A binder for the putative phycocyanobilin lyase CpcS 2 from Nostoc sp. faces a chemically mixed surface. The site's strands and neighboring loop set charged arginines and glutamates among aromatic rings, methionines and small hydroxyl groups. Covering the greasy parts can also strip water from the polar ones, which then need new partners.

The target sequence is: MKSLSKLVRTVDESQIIEFFQESVGEWCSQRRYYTLPDGETKEMMSMITIRFLEQGCDELQKLAQIHKLAESVFLICGAEVTWCSTDVLKNRSESEGSTLFGALGNILYRDRGFATSKPVTAQYNFPNPKTLCLRTEYNGSVFEEELKLIGSKYRTRQTIISRAGEQLMIGQYIEKRIVQ

The starting binder is this nanobody: EVQLVESGGGVVQPGGSLRLSCAASGFTFSRSAMYWYRQAAGIERELIASIYAGGTAKYVKSVKGRFTISRDNSENTMYLQMNSLRAEDTGLYYCAKLAEGTELPGFLGKKSKTYWGQGTLVTVSS

A model of the two together, with the target as the first chain:
Amino acid sequence: MKSLSKLVRTVDESQIIEFFQESVGEWCSQRRYYTLPDGETKEMMSMITIRFLEQGCDELQKLAQIHKLAESVFLICGAEVTWCSTDVLKNRSESEGSTLFGALGNILYRDRGFATSKPVTAQYNFPNPKTLCLRTEYNGSVFEEELKLIGSKYRTRQTIISRAGEQLMIGQYIEKRIVQ
Amino acid sequence: EVQLVESGGGVVQPGGSLRLSCAASGFTFSRSAMYWYRQAAGIERELIASIYAGGTAKYVKSVKGRFTISRDNSENTMYLQMNSLRAEDTGLYYCAKLAEGTELPGFLGKKSKTYWGQGTLVTVSS
């Protein structure tokens, strides 16, 4: 059914809009990675800036073009995430970058993956309004993530990376909102 | 392609002030973290201040309260306001930027390099 006079949003779409809006701001991300099966750990700190992307903005139009979506398709909202990973006491394995997320239906379109510069998609769902689950698959790797908003000041993120059915890495993140 | 050009160094008395500038080009300045490092003679470069894309600044203990890092995204320029200068602040001051990389550095993505300016000399002497 199609209504020319109304926009129809799914429950998932309404939830991702609110989740991205609530995520806006600057965050200090404390990250711990465990390499399986031995459990060898690496710890990093990252600064993250998130801004909300409105339907029809230039960033979402470019994202739709990268994914070769029809010109009549409009991503309903998105987020721009900018990160910078650094060790203030040691200058090791540092990076910075940005990525765009755009939502339509139960798919998140992204301009790049975790370890690729190529566009990827993720399936997403909300077990509850404050918890976003993502599943991204490319090049034989599977990235399963859970992001949970906890009050107004914190969020947690867990990432499980697997390849050929074997789990290779766990990422655990505690992210604290930077006020002011 | 990435270019970082420091300016504003000079000779100043203890207790004095200087303002350093870093003019940047070749990348999207507003989305990048920017850094000030300094290098005293015979010592490795040390990070002294950071400013992130969202505007949050961080400082090492030796300069906190005396130095202020800032940025003007419309001019693609980062600044370091240095007050209450001490003899131990003498050195070459560099602006720096990390190369763009992946979210999982050192695991599945390329390792990031640091781009450096040429440096500007600050001498604090009586």

Numbering runs sequentially along each chain, without an antibody scheme. All structures here are modeled, so every effect on binding is a prediction, not a measurement.

At the outset, the nanobody's first two binding loops, CDR1 and CDR2, rest on the target's strands, while CDR3 follows the strand around target Glu96 and reaches target Phe114. Every mutation is made in the binder, on the best design so far, called the template.

The first mutant is Y35H+G54N+F107W. In the template, Tyr35 grazes target Cys84, the Gly54 backbone hydrogen-bonds to target Thr49, and Phe107 rests on target Met169. Predicted binding is weaker, so the template stays. Trp107 adds target Thr35, but His35 makes only glancing contacts and Asn54 trades the backbone bond for one to target Glu26. CDR1 also loses contacts, which may outweigh the larger ring's reach.

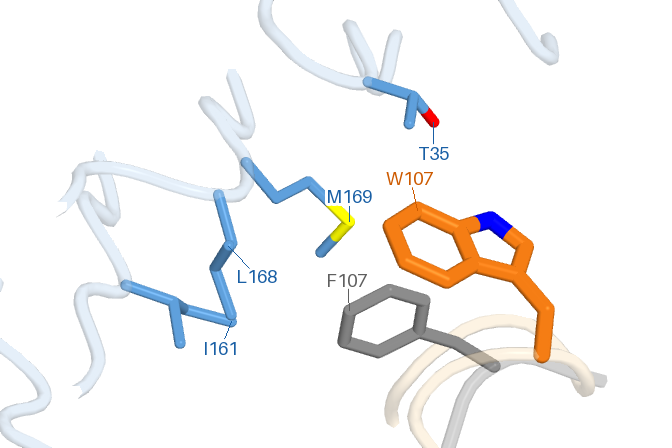
F107W is shown with the old side chain in gray, the new one in orange, and target residues including Thr35 and Met169 in blue. The close-ups each come from a single predicted structure, whose polar contacts are dashed; the description keeps to bonds found in a majority of the models.

R31H+G54H+L98W alters all three loops. Binder Arg31 forms a salt bridge with target Glu80, Gly54 bonds to target Thr49, and Leu98 lies against target Ser95 and Glu96. The mutant underperforms badly in silico and is dropped. It has no reliable modeled placement. Crowding by the new rings is plausible, but no single mutation can be blamed.

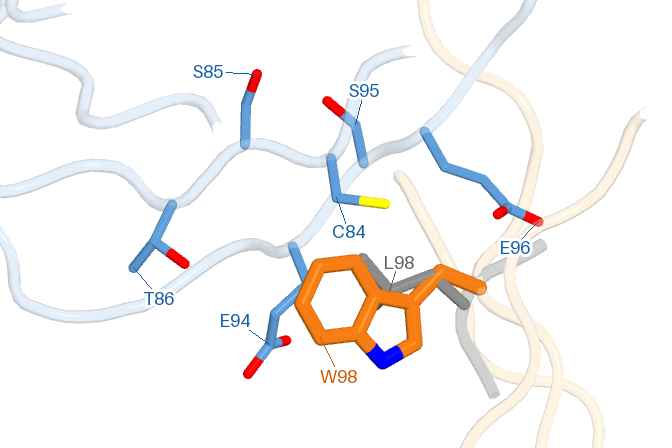
L98W appears near target Cys84, Ser95 and Glu96.

T102L+L104Y+F107Y reworks CDR3, where Thr102 touches target Ser95 and Ala115, Leu104 meets target Tyr33 and Phe114, and Phe107 meets target Met169. This mutant is predicted to bind better and becomes the template. Leu102 spreads across target Ala115, Thr116 and Ser117. Tyr104 forms a backbone hydrogen bond with target Phe114 and contacts Ala115, Ile161 and Met169 nearby, while Tyr107 only brushes the target. Fuller coverage of the target loop probably helps.

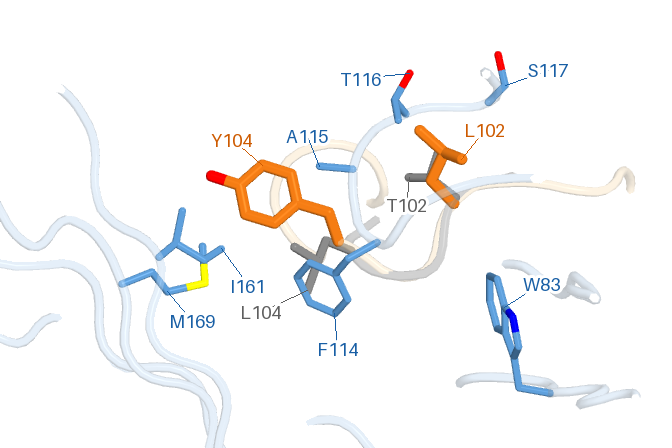
L104Y and T102L are shown with target Phe114 through Ser117, Ile161 and Met169.

G106E adds an acidic side chain at a CDR3 glycine that has no lasting target contact. It is predicted to boost binding and is kept. Glu106 forms a salt bridge with target Arg31, hydrogen-bonds to target Tyr33 and Ser85, and lies against target Met44 and Trp83. A positive charge and hydroxyl donors likely repay the carboxylate for the water it sheds, even though binder Tyr104 loses some packing.

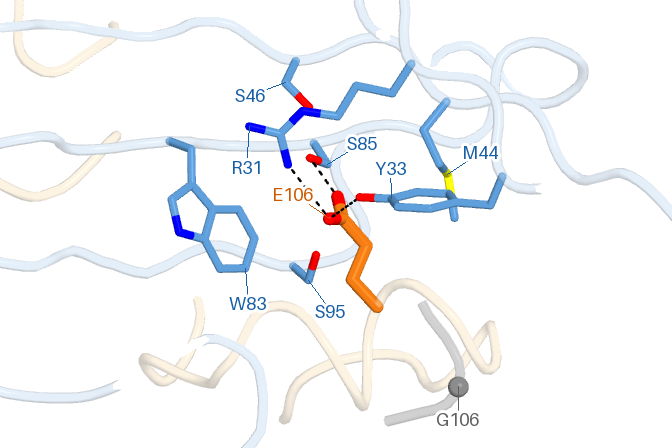
G106E is shown with target Arg31, Tyr33 and Ser85, with the old binder overlaid on the new pose.

L108T shortens a CDR3 leucine that just reaches target Lys42. The mutant underperforms in silico and is set aside. Thr108 settles against target Ala115, but binder Ser32, Thr56 and Glu100 lose hydrogen bonds, so the cost may arise elsewhere in the interface.

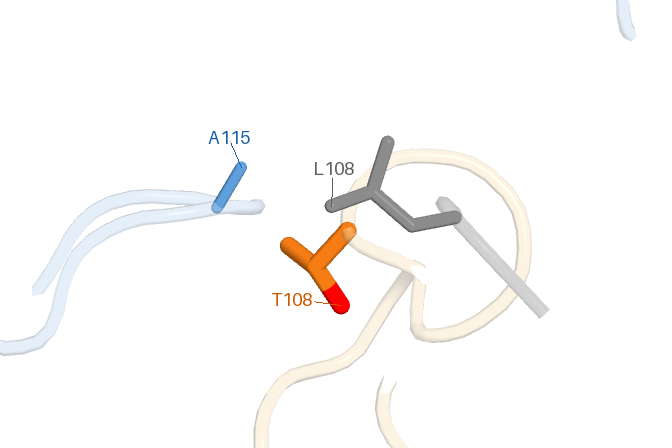
L108T appears beside target Ala115, with the old binder overlaid on the new pose.

In A33Y+G54H+E103Q, the replaced residues are Ala33, against target Cys84; Gly54, bonded to target Thr49; and Glu103, which pairs with target Arg31 and Arg157 beside Trp83 and Phe114. Predicted binding is far weaker, and the template stands. No dependable complex emerges. Glutamine cannot supply the charge for those salt bridges, and rings may not fit where small residues sat.

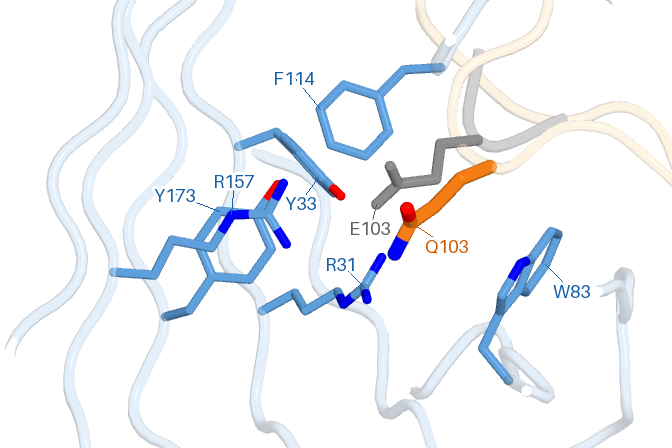
E103Q is shown with target Arg31, Trp83, Phe114 and Arg157.

Y52S+L98S+E103M replaces the same glutamate, along with Tyr52, which covers target Met47 and Cys84, and Leu98, which lines target Ser93, Ser95 and Glu96. The combination is predicted to diminish binding sharply and is discarded. Again the placement is uncertain. The serines probably give up packing, while methionine offers the arginines no countercharge.

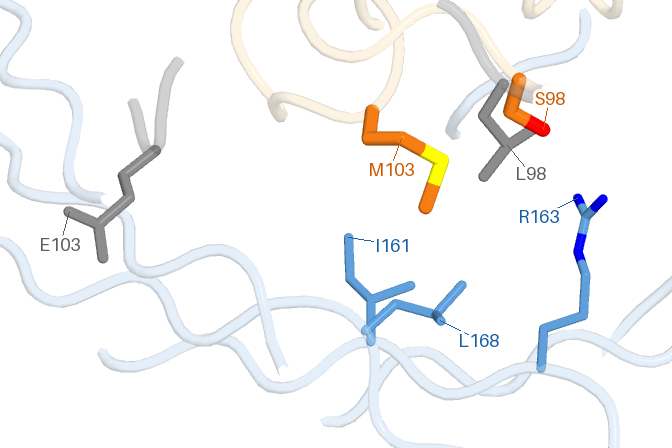
E103M and L98S are drawn with target Ile161, Arg163 and Leu168, with the old binder overlaid on the new pose.

Y104L restores the original leucine where tyrosine now contacts target Phe114 and Ala115. The mutant is predicted to bind worse, so tyrosine stays. Leu104 keeps the backbone bond to target Phe114 but exchanges target Ala115 for Tyr33, and binder Leu102 loses target Arg112 and Ser117. This lone reversal isolates a benefit of Tyr104, perhaps from seating its stretch of CDR3 against the target loop.

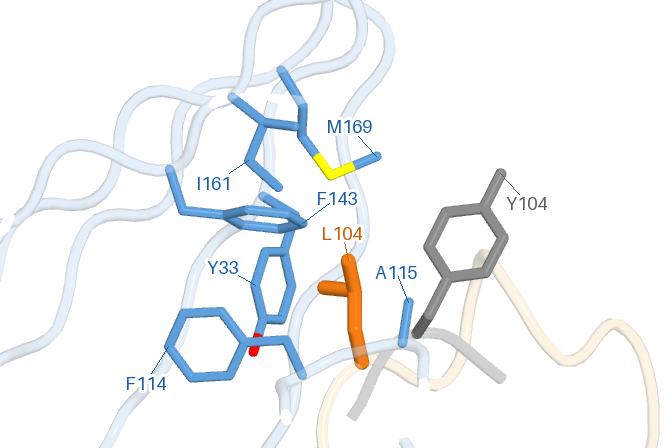
Y104L appears among target Tyr33, Phe114 and Ala115.

Next comes A53V+E100K+S112Q. Ala53 in CDR2 skims target Thr49 and Thr82, Glu100 pairs with target Arg112 but sits near the like-charged target Glu96, and Ser112 shares a backbone bond with target Glu94. The mutant slightly outperforms the template in silico and replaces it. Val53 presses on target Thr49, Lys100 forms a salt bridge with target Glu96, and Gln112 adds target Ser95. Extra packing or relief of repulsion could explain the small gain.

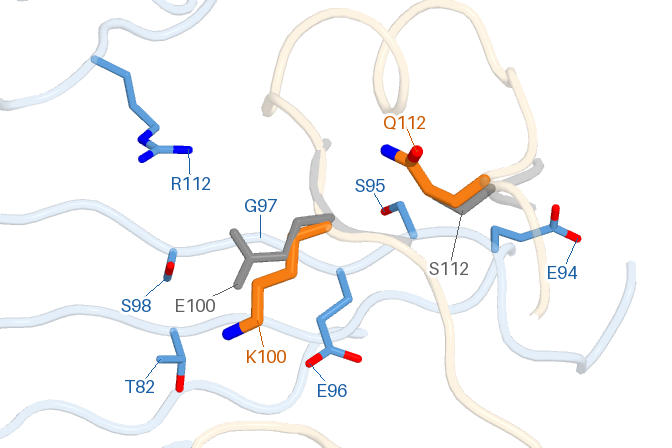
E100K and S112Q are shown with target Glu94 through Ser98 and Arg112.

K58L+A99G+L108T changes Lys58 in CDR2, which leans on target Met47; Ala99, which grazes target Glu96; and Leu108, now without a steady partner. Predicted binding is much weaker, leaving the template unchanged. All three new residues make only faint contact. Binder Arg31 loses its salt bridge to target Glu80 while framework residues gain contacts, suggesting a less favorable seating.

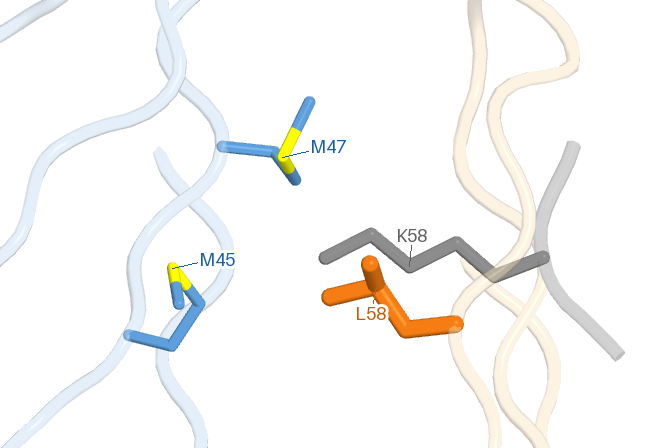
K58L appears beside target Met45 and Met47.

L98N+K100E+Y107F alters Leu98 on the target's Glu96 strand, Lys100 paired with that glutamate, and Tyr107, which now hydrogen-bonds to target Thr35 and contacts target Tyr33 and Met169. The mutant is predicted to bind far worse and is not kept. Asn98 bonds to target Ser93, Glu100 regains target Arg112, and Phe107 moves toward target Ile161 and Gln167. Losing the leucine's packing or the tyrosine's hydroxyl may matter, as may the contacts lost in CDR2.

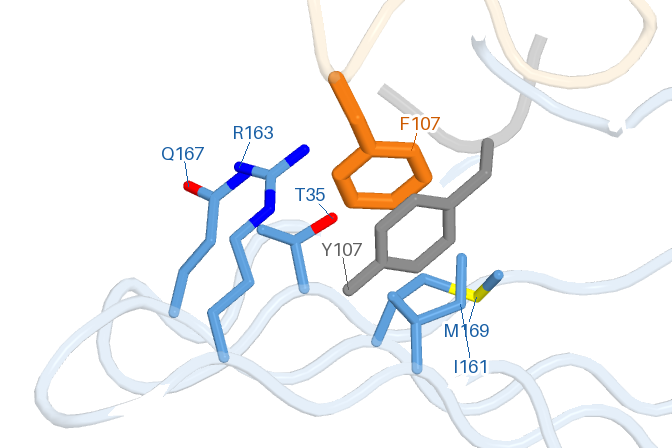
Y107F is shown with target Thr35, Ile161 and Met169, with the old binder overlaid on the new pose.

Y35N removes a CDR1 ring that rests on target Ser93. Predicted binding is essentially unchanged, and the template is retained. Asn35 scarcely reaches that serine, which suggests the ring's contact contributes little.

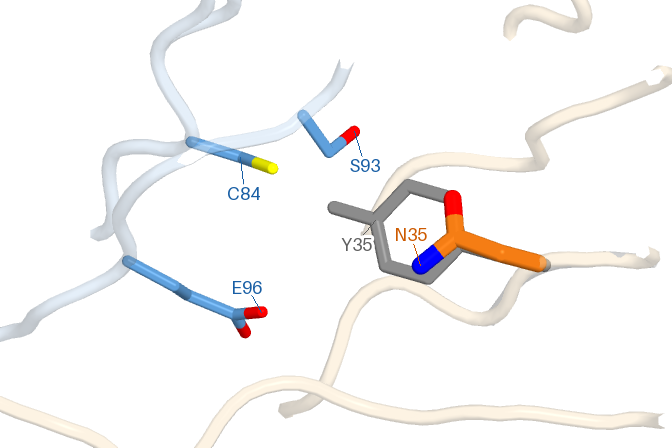
Y35N appears near target Cys84, Ser93 and Glu96.

A33H+E103W+K111Q replaces Ala33 beside target Cys84, Glu103 at the target arginines, and Lys111, which touches target Glu94 near target Arg92. In silico it underperforms by a wide margin and is dropped. The binder shifts, His33 contacts target Thr82 through Cys84, and Gln111 loses steady contact. Trp103 packs extensively, including against target Arg31 and Arg157, but forms no salt bridges. Added surface seems a poor substitute for charge pairing, though the other mutations may share the cost.

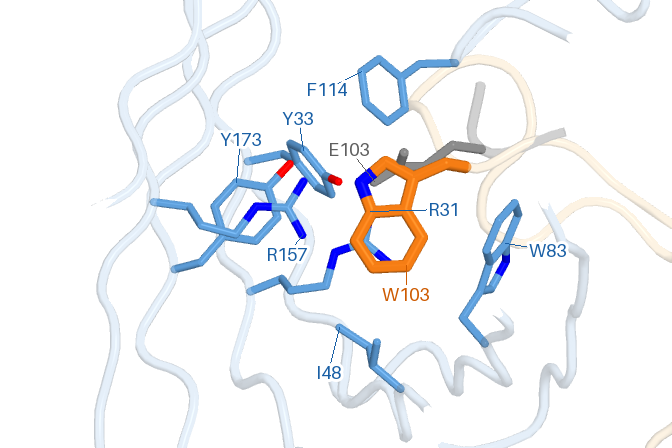
E103W is shown among target Arg31, Trp83, Phe114, Arg157 and Tyr173.

A99G+P105E+L108T changes three lightly engaged CDR3 residues: Ala99 brushes target Glu96, while Pro105 and Leu108 have no stable partners. Predicted binding is stronger, and this becomes the template. The new residues hardly touch the target either, but binder Glu106 gains a hydrogen bond to target Ser46, and the backbones of Glu106 and Tyr107 bond to target Lys42. Removing proline may let the loop settle differently. That is an inference, since P105E is not tested alone, although its companions appear earlier in mutants with weaker predicted binding.

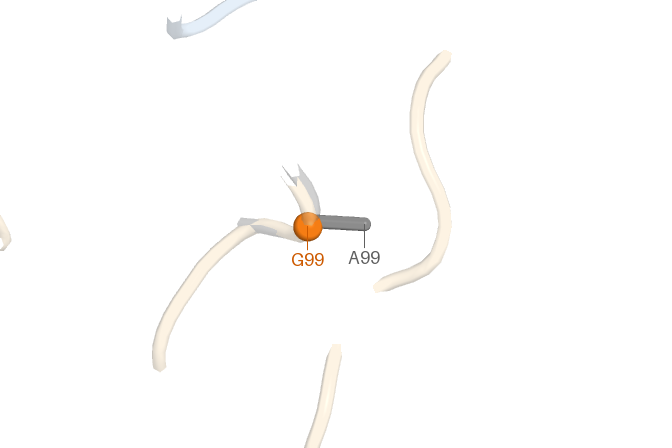
A99G is shown with no target residue close enough to draw.

K100S+E105N+Q112L replaces Lys100, now lying against target Glu96 and Gly97; Glu105, which has no steady contact; and Gln112, on target Ser95. The mutant performs about the same in silico, so the template holds. Ser100 only skims target Glu96, Asn105 stays free, and Leu112 keeps target Ser95. These positions appear tolerant, although opposing effects could cancel.

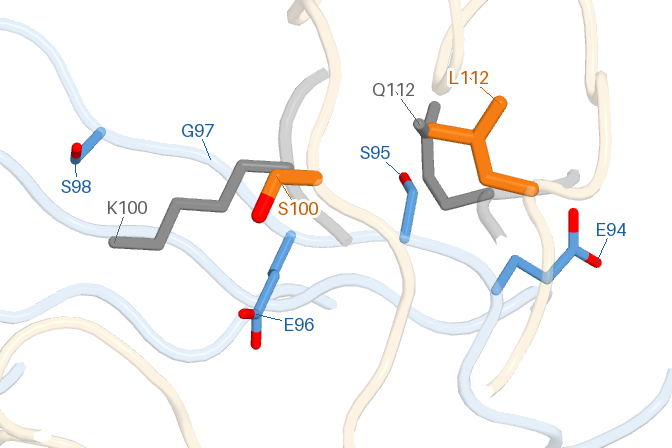
Q112L and K100S are shown along target Glu94 through Ser98.

The best design overall carries A53V+A99G+E100K+T102L+L104Y+P105E+G106E+F107Y+L108T+S112Q and is predicted to bind far better than the starting nanobody, with a confidently modeled interface.

Its sequence is: EVQLVESGGGVVQPGGSLRLSCAASGFTFSRSAMYWYRQAAGIERELIASIYVGGTAKYVKSVKGRFTISRDNSENTMYLQMNSLRAEDTGLYYCAKLGKGLEYEEYTGKKQKTYWGQGTLVTVSS

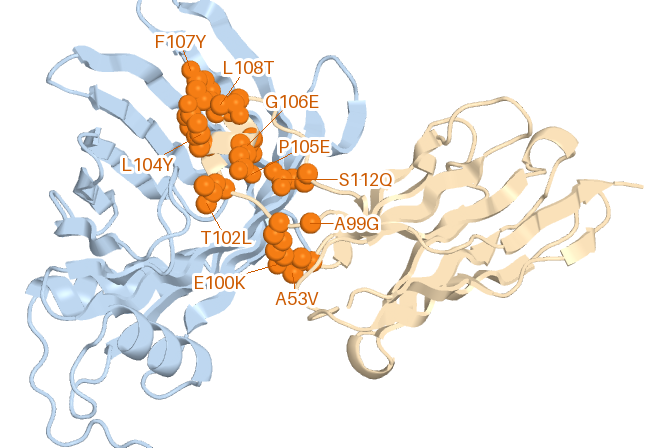
The final complex shows the target in pale blue and the binder in pale orange, with side chains that differ from the start as orange spheres.

The predictions favor a CDR3 that brings acidic side chains to the target's arginines. Binder Glu106, supported by a single mutation, meets target Arg31 and nearby hydroxyls. Binder Glu103 bridges target Arg31 and Arg157, and every mutant lacking it is predicted to bind far worse, though each carries other changes. Around these charges, the models favor Tyr104 against target Phe114 and Ala115. With less direct evidence, they also favor Leu102 on that loop, Leu98 along the target's Glu96 strand, and Tyr107 bonded to target Thr35.

In the other loops, the favored binder keeps Arg31 paired with target Glu80, aromatic Tyr52 over target Met47 and Cys84, Thr56 bonded to target Glu26, and small residues at positions 33 and 54. Binder positions 35, 100 and 112 look more forgiving, and 105 accepts glutamate or asparagine. The predictions argue against neutralizing Glu103, enlarging Ala33 or Gly54, or trading well-matched polar partners for sheer contact area.